Q: What is the target, and where does the binder sit?

A: It is the toxin HicA from Candidatus Paceibacterota, possibly just one domain of it. A nanobody is modelled against a helical face and the neighbouring strands and loops. The structures are computed, so every binding effect is a prediction, not a measurement.

Q: Here is the target: MTKRAKRVKKLSTSPENIRFEVLDAILLEHGFICRQPSSGSSHYIYYKKKKQITVPYKRPFIKEVYIKRVRELIEDEKK

Here is the starting nanobody, numbered sequentially rather than by an antibody scheme: QVQLVETGGGLVQAGGSLRLSCAASGSVSSVFDYGWFRQAPGKEREFVATIYVGGGSTYYADSVKGRFTISRDNGKNMVYLQMHSLKPEDTAIYYCAAKLRLTARNRGGDNYWGQGTQVTVSS

Computed backbone of the complex, before any changes:
């Protein structure tokens, strides 16, 4: 199992322990482009074609609801 | 604001090696990560590698893992992409990118991108 595959698996097995850097790498590897809004927000926006997810930055772990949304977006691509 | 300038591209034989450099200047203390992306003719820009400033963690696309290494010179605001075992499929314009940290005082914006450097791998 590759390191990439292990990171993606953690979205399901350990969603409460995902640091931003891990989530960012997963999104980038799946073709998303990161943007920061110009309006002075504390979140990153990821786009891929018509798909979009907004991820509020938080330490040490990203809130689980966003991990679940990323998992769903990536699983949809496997169809 | 951050300025990024890539160098080190060129023509190389399949199986060969190249090292790309990215010089960062400006508000470099605000950078959260540096990355390399590439775009081949007729294809979308794709992720190659990223390095995070805080912990130094690195991540790679599966297509380059084991062949490419991203690194930083902590004292000189340089980011490198060492490429080995190059294939014709690696032919692309390679871009350096930077993502800024977000804080309550920062205003967001797009990631910063360099102008790109051409890598051509001949068979």
């Amino acid at each position: 199992m590759t390191k990439r595959a292990k990171r993606v698996k953690k979205l399901s097995t350990s969603p409460e322990n995902i640091r931003f850097e891990v989530l960012d790498a997963i999104l980038l590897e799946h073709g998303f482009i990161c943007r920061q809004p110009s309006s002075g927000s504390s979140h990153y926006i990821y786009y891929k074609k018509k798909k979009q997810i907004t991820v509020p930055y938080k330490r040490p772990f990203i809130k689980e609801v966003y991990i679940k949304r990323v998992r769903e977006l990536i699983e949809d691509e496997k169809k | 604001q951050v300025q990024l300038v890539e160098t080190g591209g060129g023509l190389v034989q399949a199986g060969g090696s190249l090292r790309l450099s990215c010089a960062a200047s400006g508000s470099v203390s605000s950078v959260f990560d540096y990355g390399w992306f590439r775009q081949a003719p007729g294809k979308e820009r794709e992720f190659v590698a990223t390095i995070y400033v805080g912990g130094g963690s690195t991540y790679y696309a599966d297509s380059v893992k084991g062949r490419f290494t991203i690194s930083r010179d902590n004292g000189k605001n340089m980011v490198y992409l060492q490429m080995h075992s190059l294939k014709p499929e690696d032919t692309a314009i390679y871009y350096c990118a930077a993502k800024l940290r977000l804080t309550a005082r920062n205003r967001g914006g797009d990631n910063y991108w360099g102008q790109g450097t051409q890598v051509t791998v001949s068979s």

The binder's Tyr59, in CDR2, rests against target Arg7 and Ala25. What would you expect Y59N to do to binding?

A: Probably weaken it. No reliable bound arrangement emerges, perhaps because asparagine is too small to cover that helical surface. The starting design remains the incumbent, the best so far, on which each variant is built.

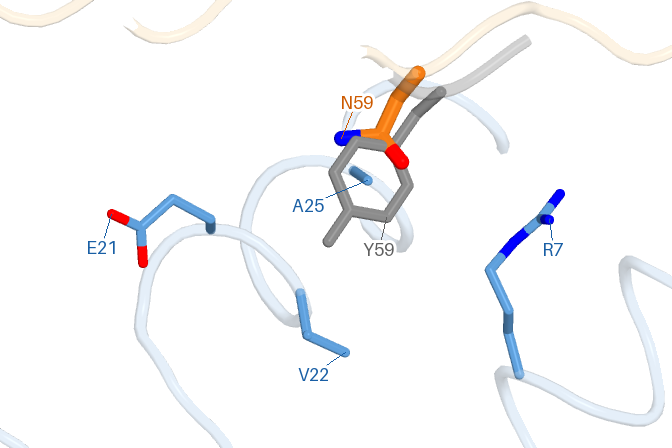
Y59N near target Arg7 and Ala25, with the old side chain gray, the new one orange and target residues blue. Each close-up shows one of several predicted models, with close polar atoms joined by dashes; the text counts only contacts that most of the models share.

Q: In CDR3, Leu102 touches target Ser42, His43 and Tyr44, while Thr103 has no steady partner. Is binding diminished in the L102P/T103S variant?

A: No, it is predicted to be enhanced, and this becomes the incumbent. Pro102 lies against target Ser42, Tyr44 and Tyr57, and Ser103 grazes target Gly40. Proline may stiffen the loop while fitting against the aromatic rings, but neither edit can be credited alone.

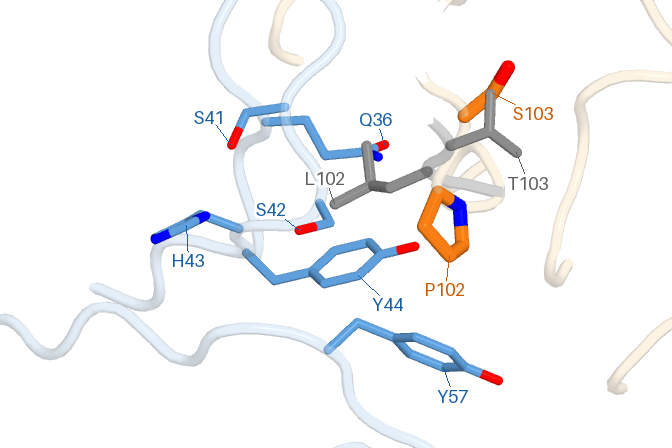
L102P/T103S near target Ser42, His43, Tyr44 and Tyr57.

Q: Lys99 in CDR3 forms a salt bridge with target Asp24 and touches Phe20, Cys34 and Tyr44. I need a binder at least as good as the incumbent. Does K99E clear that bar?

A: No, it is predicted to fall far short, with no dependable placement. Glutamate probably turns the attraction to target Asp24 into repulsion.

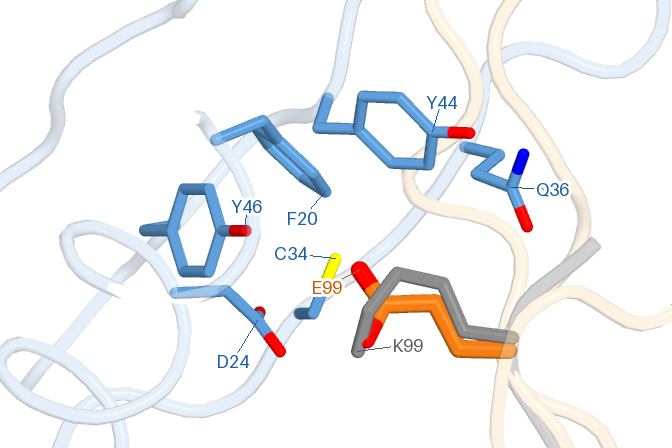
K99E laid onto the earlier design's pose, near target Phe20, Asp24 and Tyr44.

Q: Phe32 in CDR1 leans on target Phe20. What should F32L do to binding, if anything?

A: It is predicted to strengthen it, so the edit is kept. Leu32 still meets target Phe20, and binder Asn111 gains a hydrogen bond to the backbone of target Cys34. A smaller hydrophobic side chain may let CDR3 settle better.

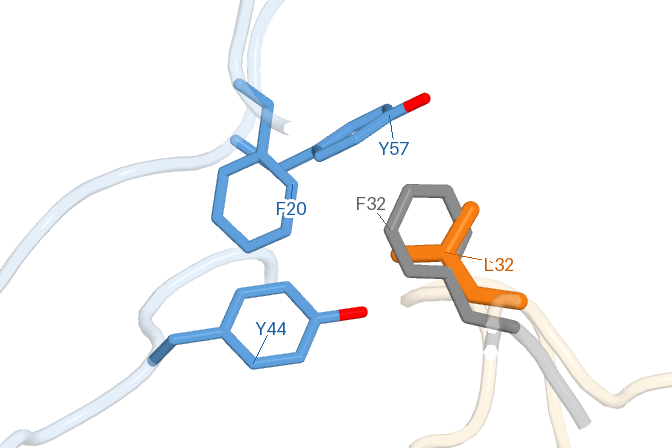
F32L near target Phe20, Tyr44 and Tyr57.

Q: The backbone of Gly109 in CDR3 hydrogen-bonds to target Arg35 and Gln36. Does G109S diminish binding?

A: No, predicted binding is about the same, and the incumbent stays. Ser109 only brushes target Gln36, so the contacts don't explain why the edit costs so little.

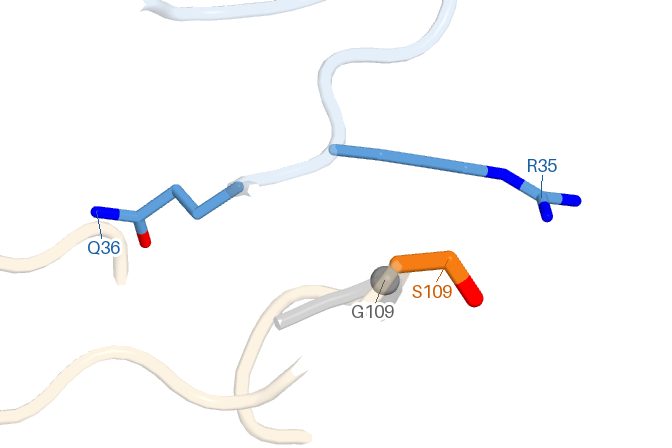
G109S near target Arg35 and Gln36.

Q: Binder Lys99 pairs with target Asp24 amid Phe20, Cys34 and Tyr44, and Asn111 in CDR3 bonds to the target's Cys34 backbone. Does K99R/N111Y at least match the incumbent?

A: No, it falls short in the predictions. Arg99 keeps the salt bridge without lysine's packing, and Tyr111 touches target Cys34 without the hydrogen bond. Despite gains elsewhere, binder Phe37 and Leu100 lose contacts with target Leu28 and Gln36, respectively. The added bulk may shift the interface, though either edit could be responsible.

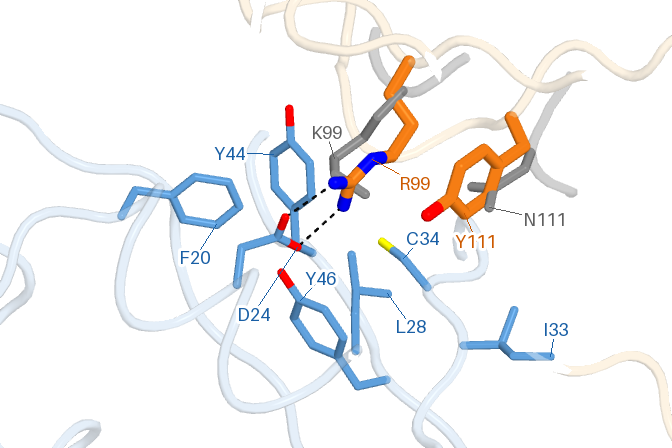
K99R/N111Y near target Asp24, Leu28, Cys34 and Tyr44.

Q: Binder Pro102 sits on target Ser42, Tyr44 and Tyr57, and binder Gly109 bonds to target Arg35 and Gln36. What would you expect from P102T/G109S?

A: Much weaker predicted binding, with no convincing bound structure. G109S alone changes little, so suspicion falls on losing the proline ring, or on the combination.

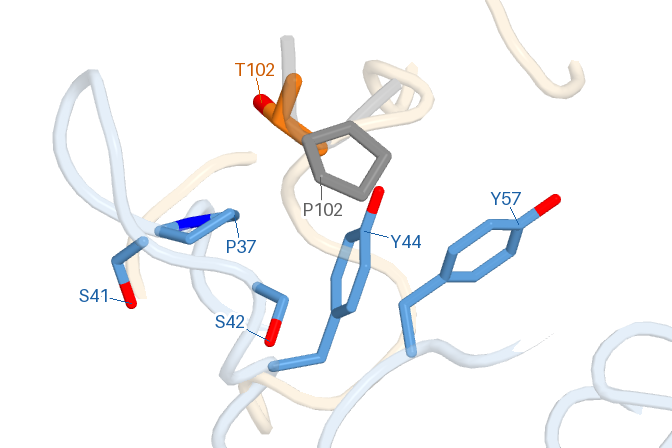
P102T laid onto the earlier design's pose, near target Ser42, Tyr44 and Tyr57.

Q: Tyr52 in CDR2 lies across target Glu21 and Asp24, hydrogen-bonding to the latter. Is binding diminished with Y52N?

A: Yes, the predicted loss is large. Asn52 barely reaches target Glu21 and seems too short to supply either the packing or the bond.

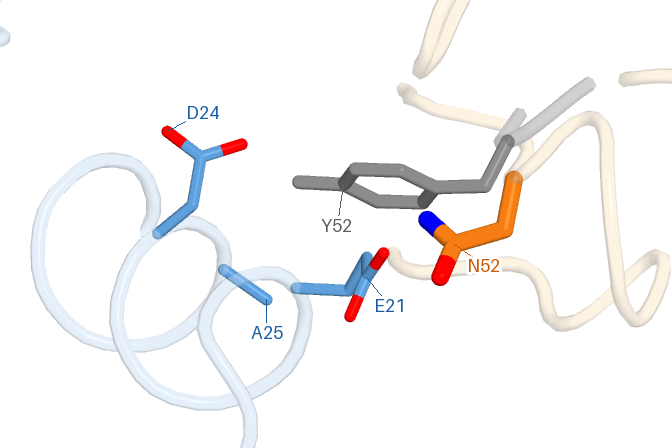
Y52N near target Glu21, Asp24 and Ala25.

Q: Y52H replaces that same tyrosine over target Glu21 and Asp24. Is this variant as good as the incumbent?

A: No, it is predicted to be far worse and finds no trustworthy pose. A ring alone seems insufficient; tyrosine's length and hydroxyl probably matter.

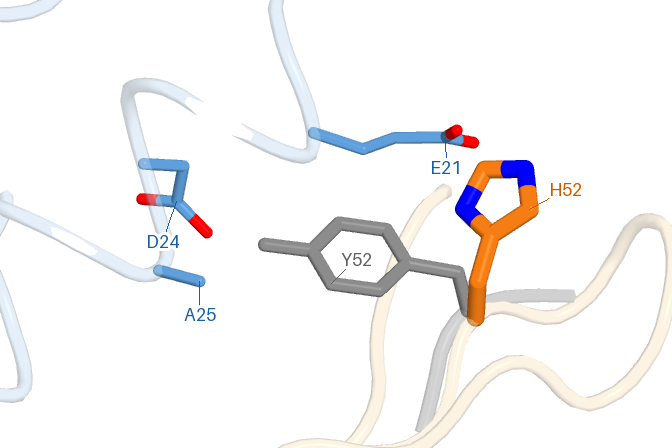
Y52H laid onto the earlier design's pose, near target Glu21 and Asp24.

Q: Asp33 in CDR1 sits close to target Asp24. How would D33S affect binding?

A: It is expected to strengthen it, and the edit joins the incumbent. Ser33 makes no steady contact, while binder Tyr52 gains one with target Phe20. The likely benefit is relief of repulsion between negative charges.

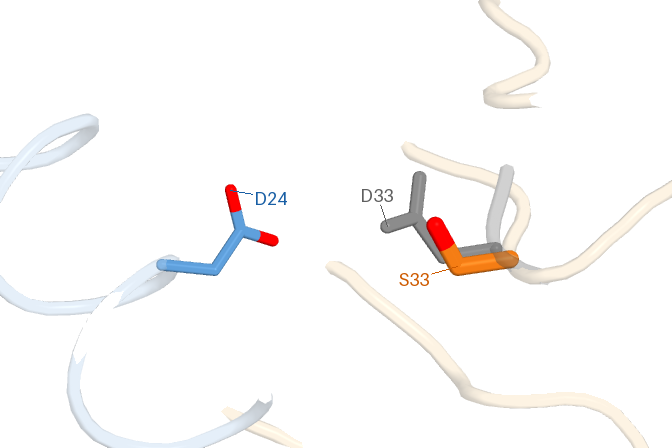
D33S near target Asp24.

Q: In CDR3, Asn106 rests on target Gln36, and Asn111 now only grazes target Cys34. Does N106Q/N111Y diminish binding?

A: Yes, predicted binding drops. Gln106 makes a backbone hydrogen bond with target Ser39, and Tyr111 makes one with target Cys34 while touching Leu28. However, binder Asp110 loses its salt bridge to target Arg35, and binder Tyr52 and Lys99 leave target Phe20. Those losses may outweigh the gains.

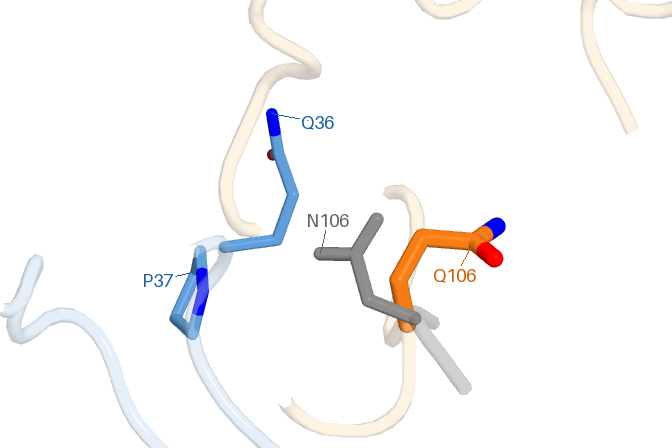
N106Q near target Gln36 and Pro37.

Q: Binder Tyr59 now covers target Arg7, Glu21, Val22 and Ala25. Does Y59E hold up against the incumbent?

A: No, it is predicted to fall far below it, without a reliable placement. Like asparagine, glutamate gives up the broad ring, and its charge may also repel target Glu21.

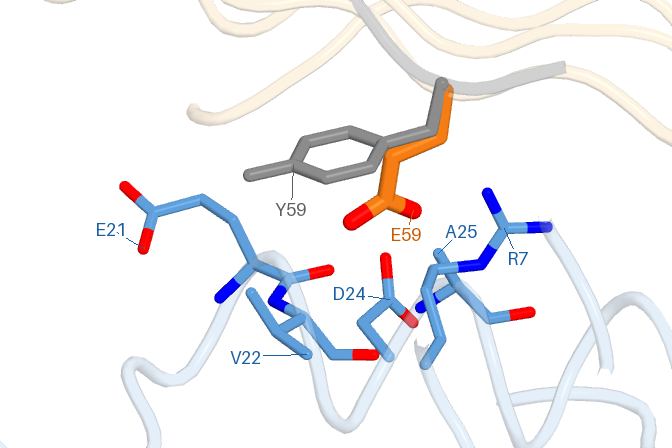
Y59E laid onto the earlier design's pose, near target Arg7, Glu21 and Ala25.

Q: Gly55 in CDR2 has no steady contact. What would G55S do, if anything?

A: It is predicted to strengthen binding, and it is carried forward. Ser55 hydrogen-bonds to target Glu21, and binder Ser57 and Tyr59 now do too. Some packing shifts elsewhere, but this cluster of hydroxyls around the carboxylate plausibly explains the gain.

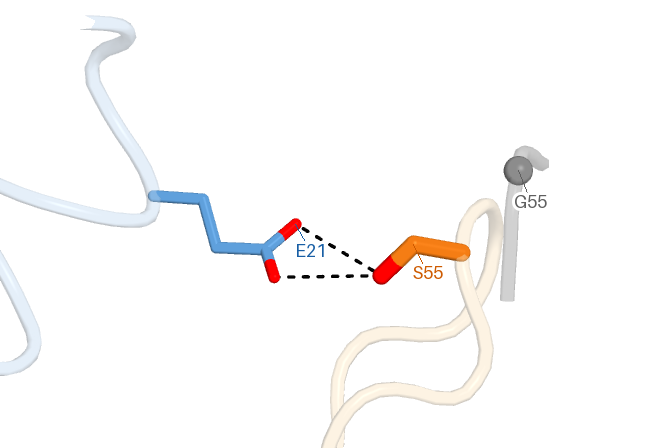
G55S near target Glu21.

Q: In this incumbent, binder Asn111 bonds to the backbone of target Cys34. Is binding diminished with N111T?

A: Yes, it is modelled as weaker. Thr111 has no steady partner, and binder Leu100 and Gly109 each lose a contact with target Gln36. Asparagine may help hold this stretch of CDR3 along the target strand.

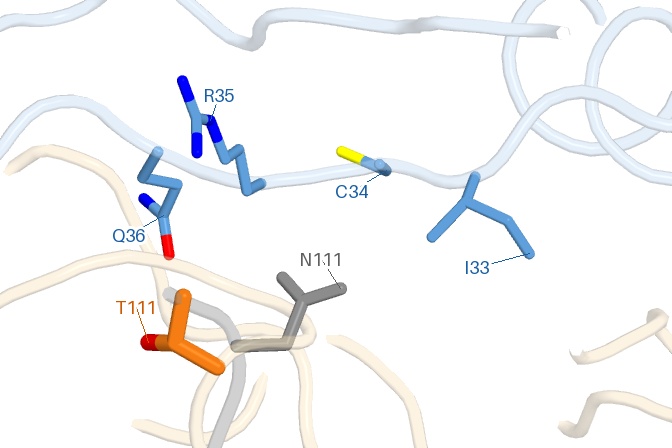
N111T near target Cys34, Arg35 and Gln36.

Q: P102R replaces the proline lying against target Ser42, Tyr44 and Tyr57. Does it meet the incumbent's standard?

A: No, its predicted binding falls short. Arg102 adds hydrogen bonds to target Ser41 and Tyr44 but leaves Tyr57, and binder Leu100 and Gly109 again lose contacts with target Gln36. Proline's compact shape may matter more than extra bonds.

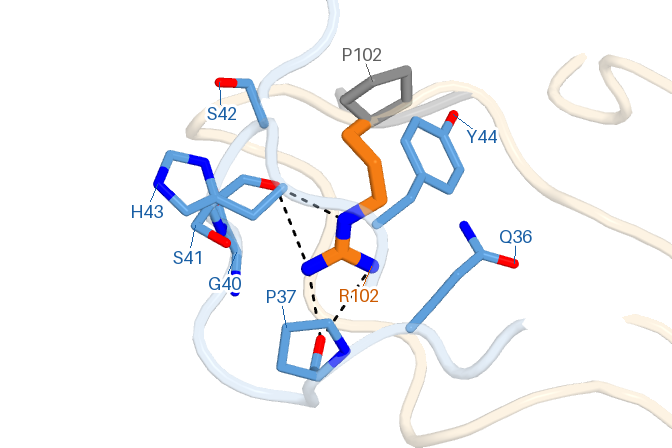
P102R near target Gln36, Ser41, Ser42 and Tyr44.

Q: In CDR2, Thr50 touches target Leu28, while Tyr52 covers target Glu21 and bonds to Asp24. What do you expect of T50W/Y52R?

A: A large predicted weakening. Trp50 touches target Leu28 and bonds to Asp24, and Arg52 rests on target Glu21, but binder Ser55, Ser57 and Tyr59 all lose their bonds to that glutamate. This fits the other losses of Tyr52, although the bulky tryptophan may contribute.

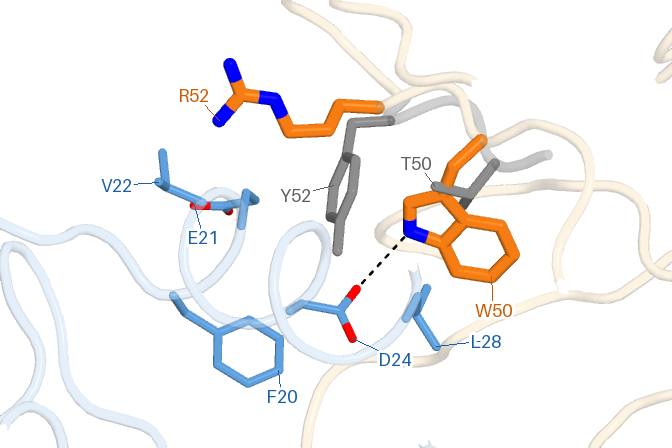
T50W/Y52R near target Glu21, Asp24 and Leu28.

Q: Binder Lys99 still pairs with target Asp24 and touches Phe20, Cys34 and Tyr44. Does K99R alone diminish binding?

A: Yes, according to the prediction. Arg99 keeps the salt bridge and adds a hydrogen bond to target Tyr46, but both it and binder Leu32 lose target Phe20, among other shifts. The site seems to prefer lysine's slimmer shape.

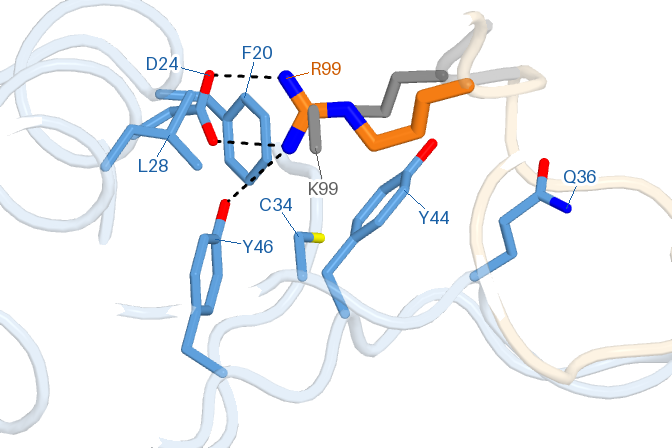
K99R near target Phe20, Asp24 and Tyr46.

Q: Which design comes out best overall?

A: The one carrying F32L/D33S/G55S/L102P/T103S. It is predicted to bind far better than the start, with a confidently modelled interface. Its sequence is: QVQLVETGGGLVQAGGSLRLSCAASGSVSSVLSYGWFRQAPGKEREFVATIYVGSGSTYYADSVKGRFTISRDNGKNMVYLQMHSLKPEDTAIYYCAAKLRPSARNRGGDNYWGQGTQVTVSS

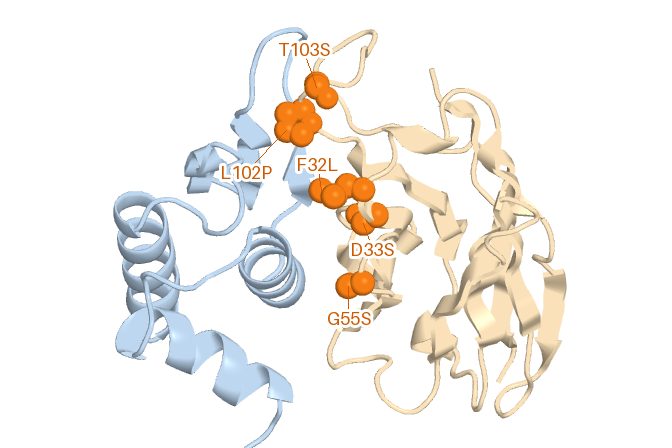
The final complex, with the target pale blue, the binder pale orange and side chains that differ from the start as orange spheres.

Q: What does this target want from a binder?

A: The predictions favor well-fitted partners for the target's acidic Glu21 and Asp24. On the binder, that means Lys99 and Tyr52 for the aspartate, and the hydroxyls of Ser55, Ser57 and Tyr59 for the glutamate. They also favor compact nonpolar side chains, Leu32 and Pro102, against the target's aromatic rings. Binder Asn111 bonds to the target strand, beside the salt bridge from binder Asp110, while framework Phe37 and Phe47, never edited, cover target Leu28.

They disfavor acidic residues at binder positions 33, 59 and 99, replacing Tyr52 or Tyr59, and arginine at 99 or 102. Larger side chains often add modelled contacts here, but at the expense of existing ones.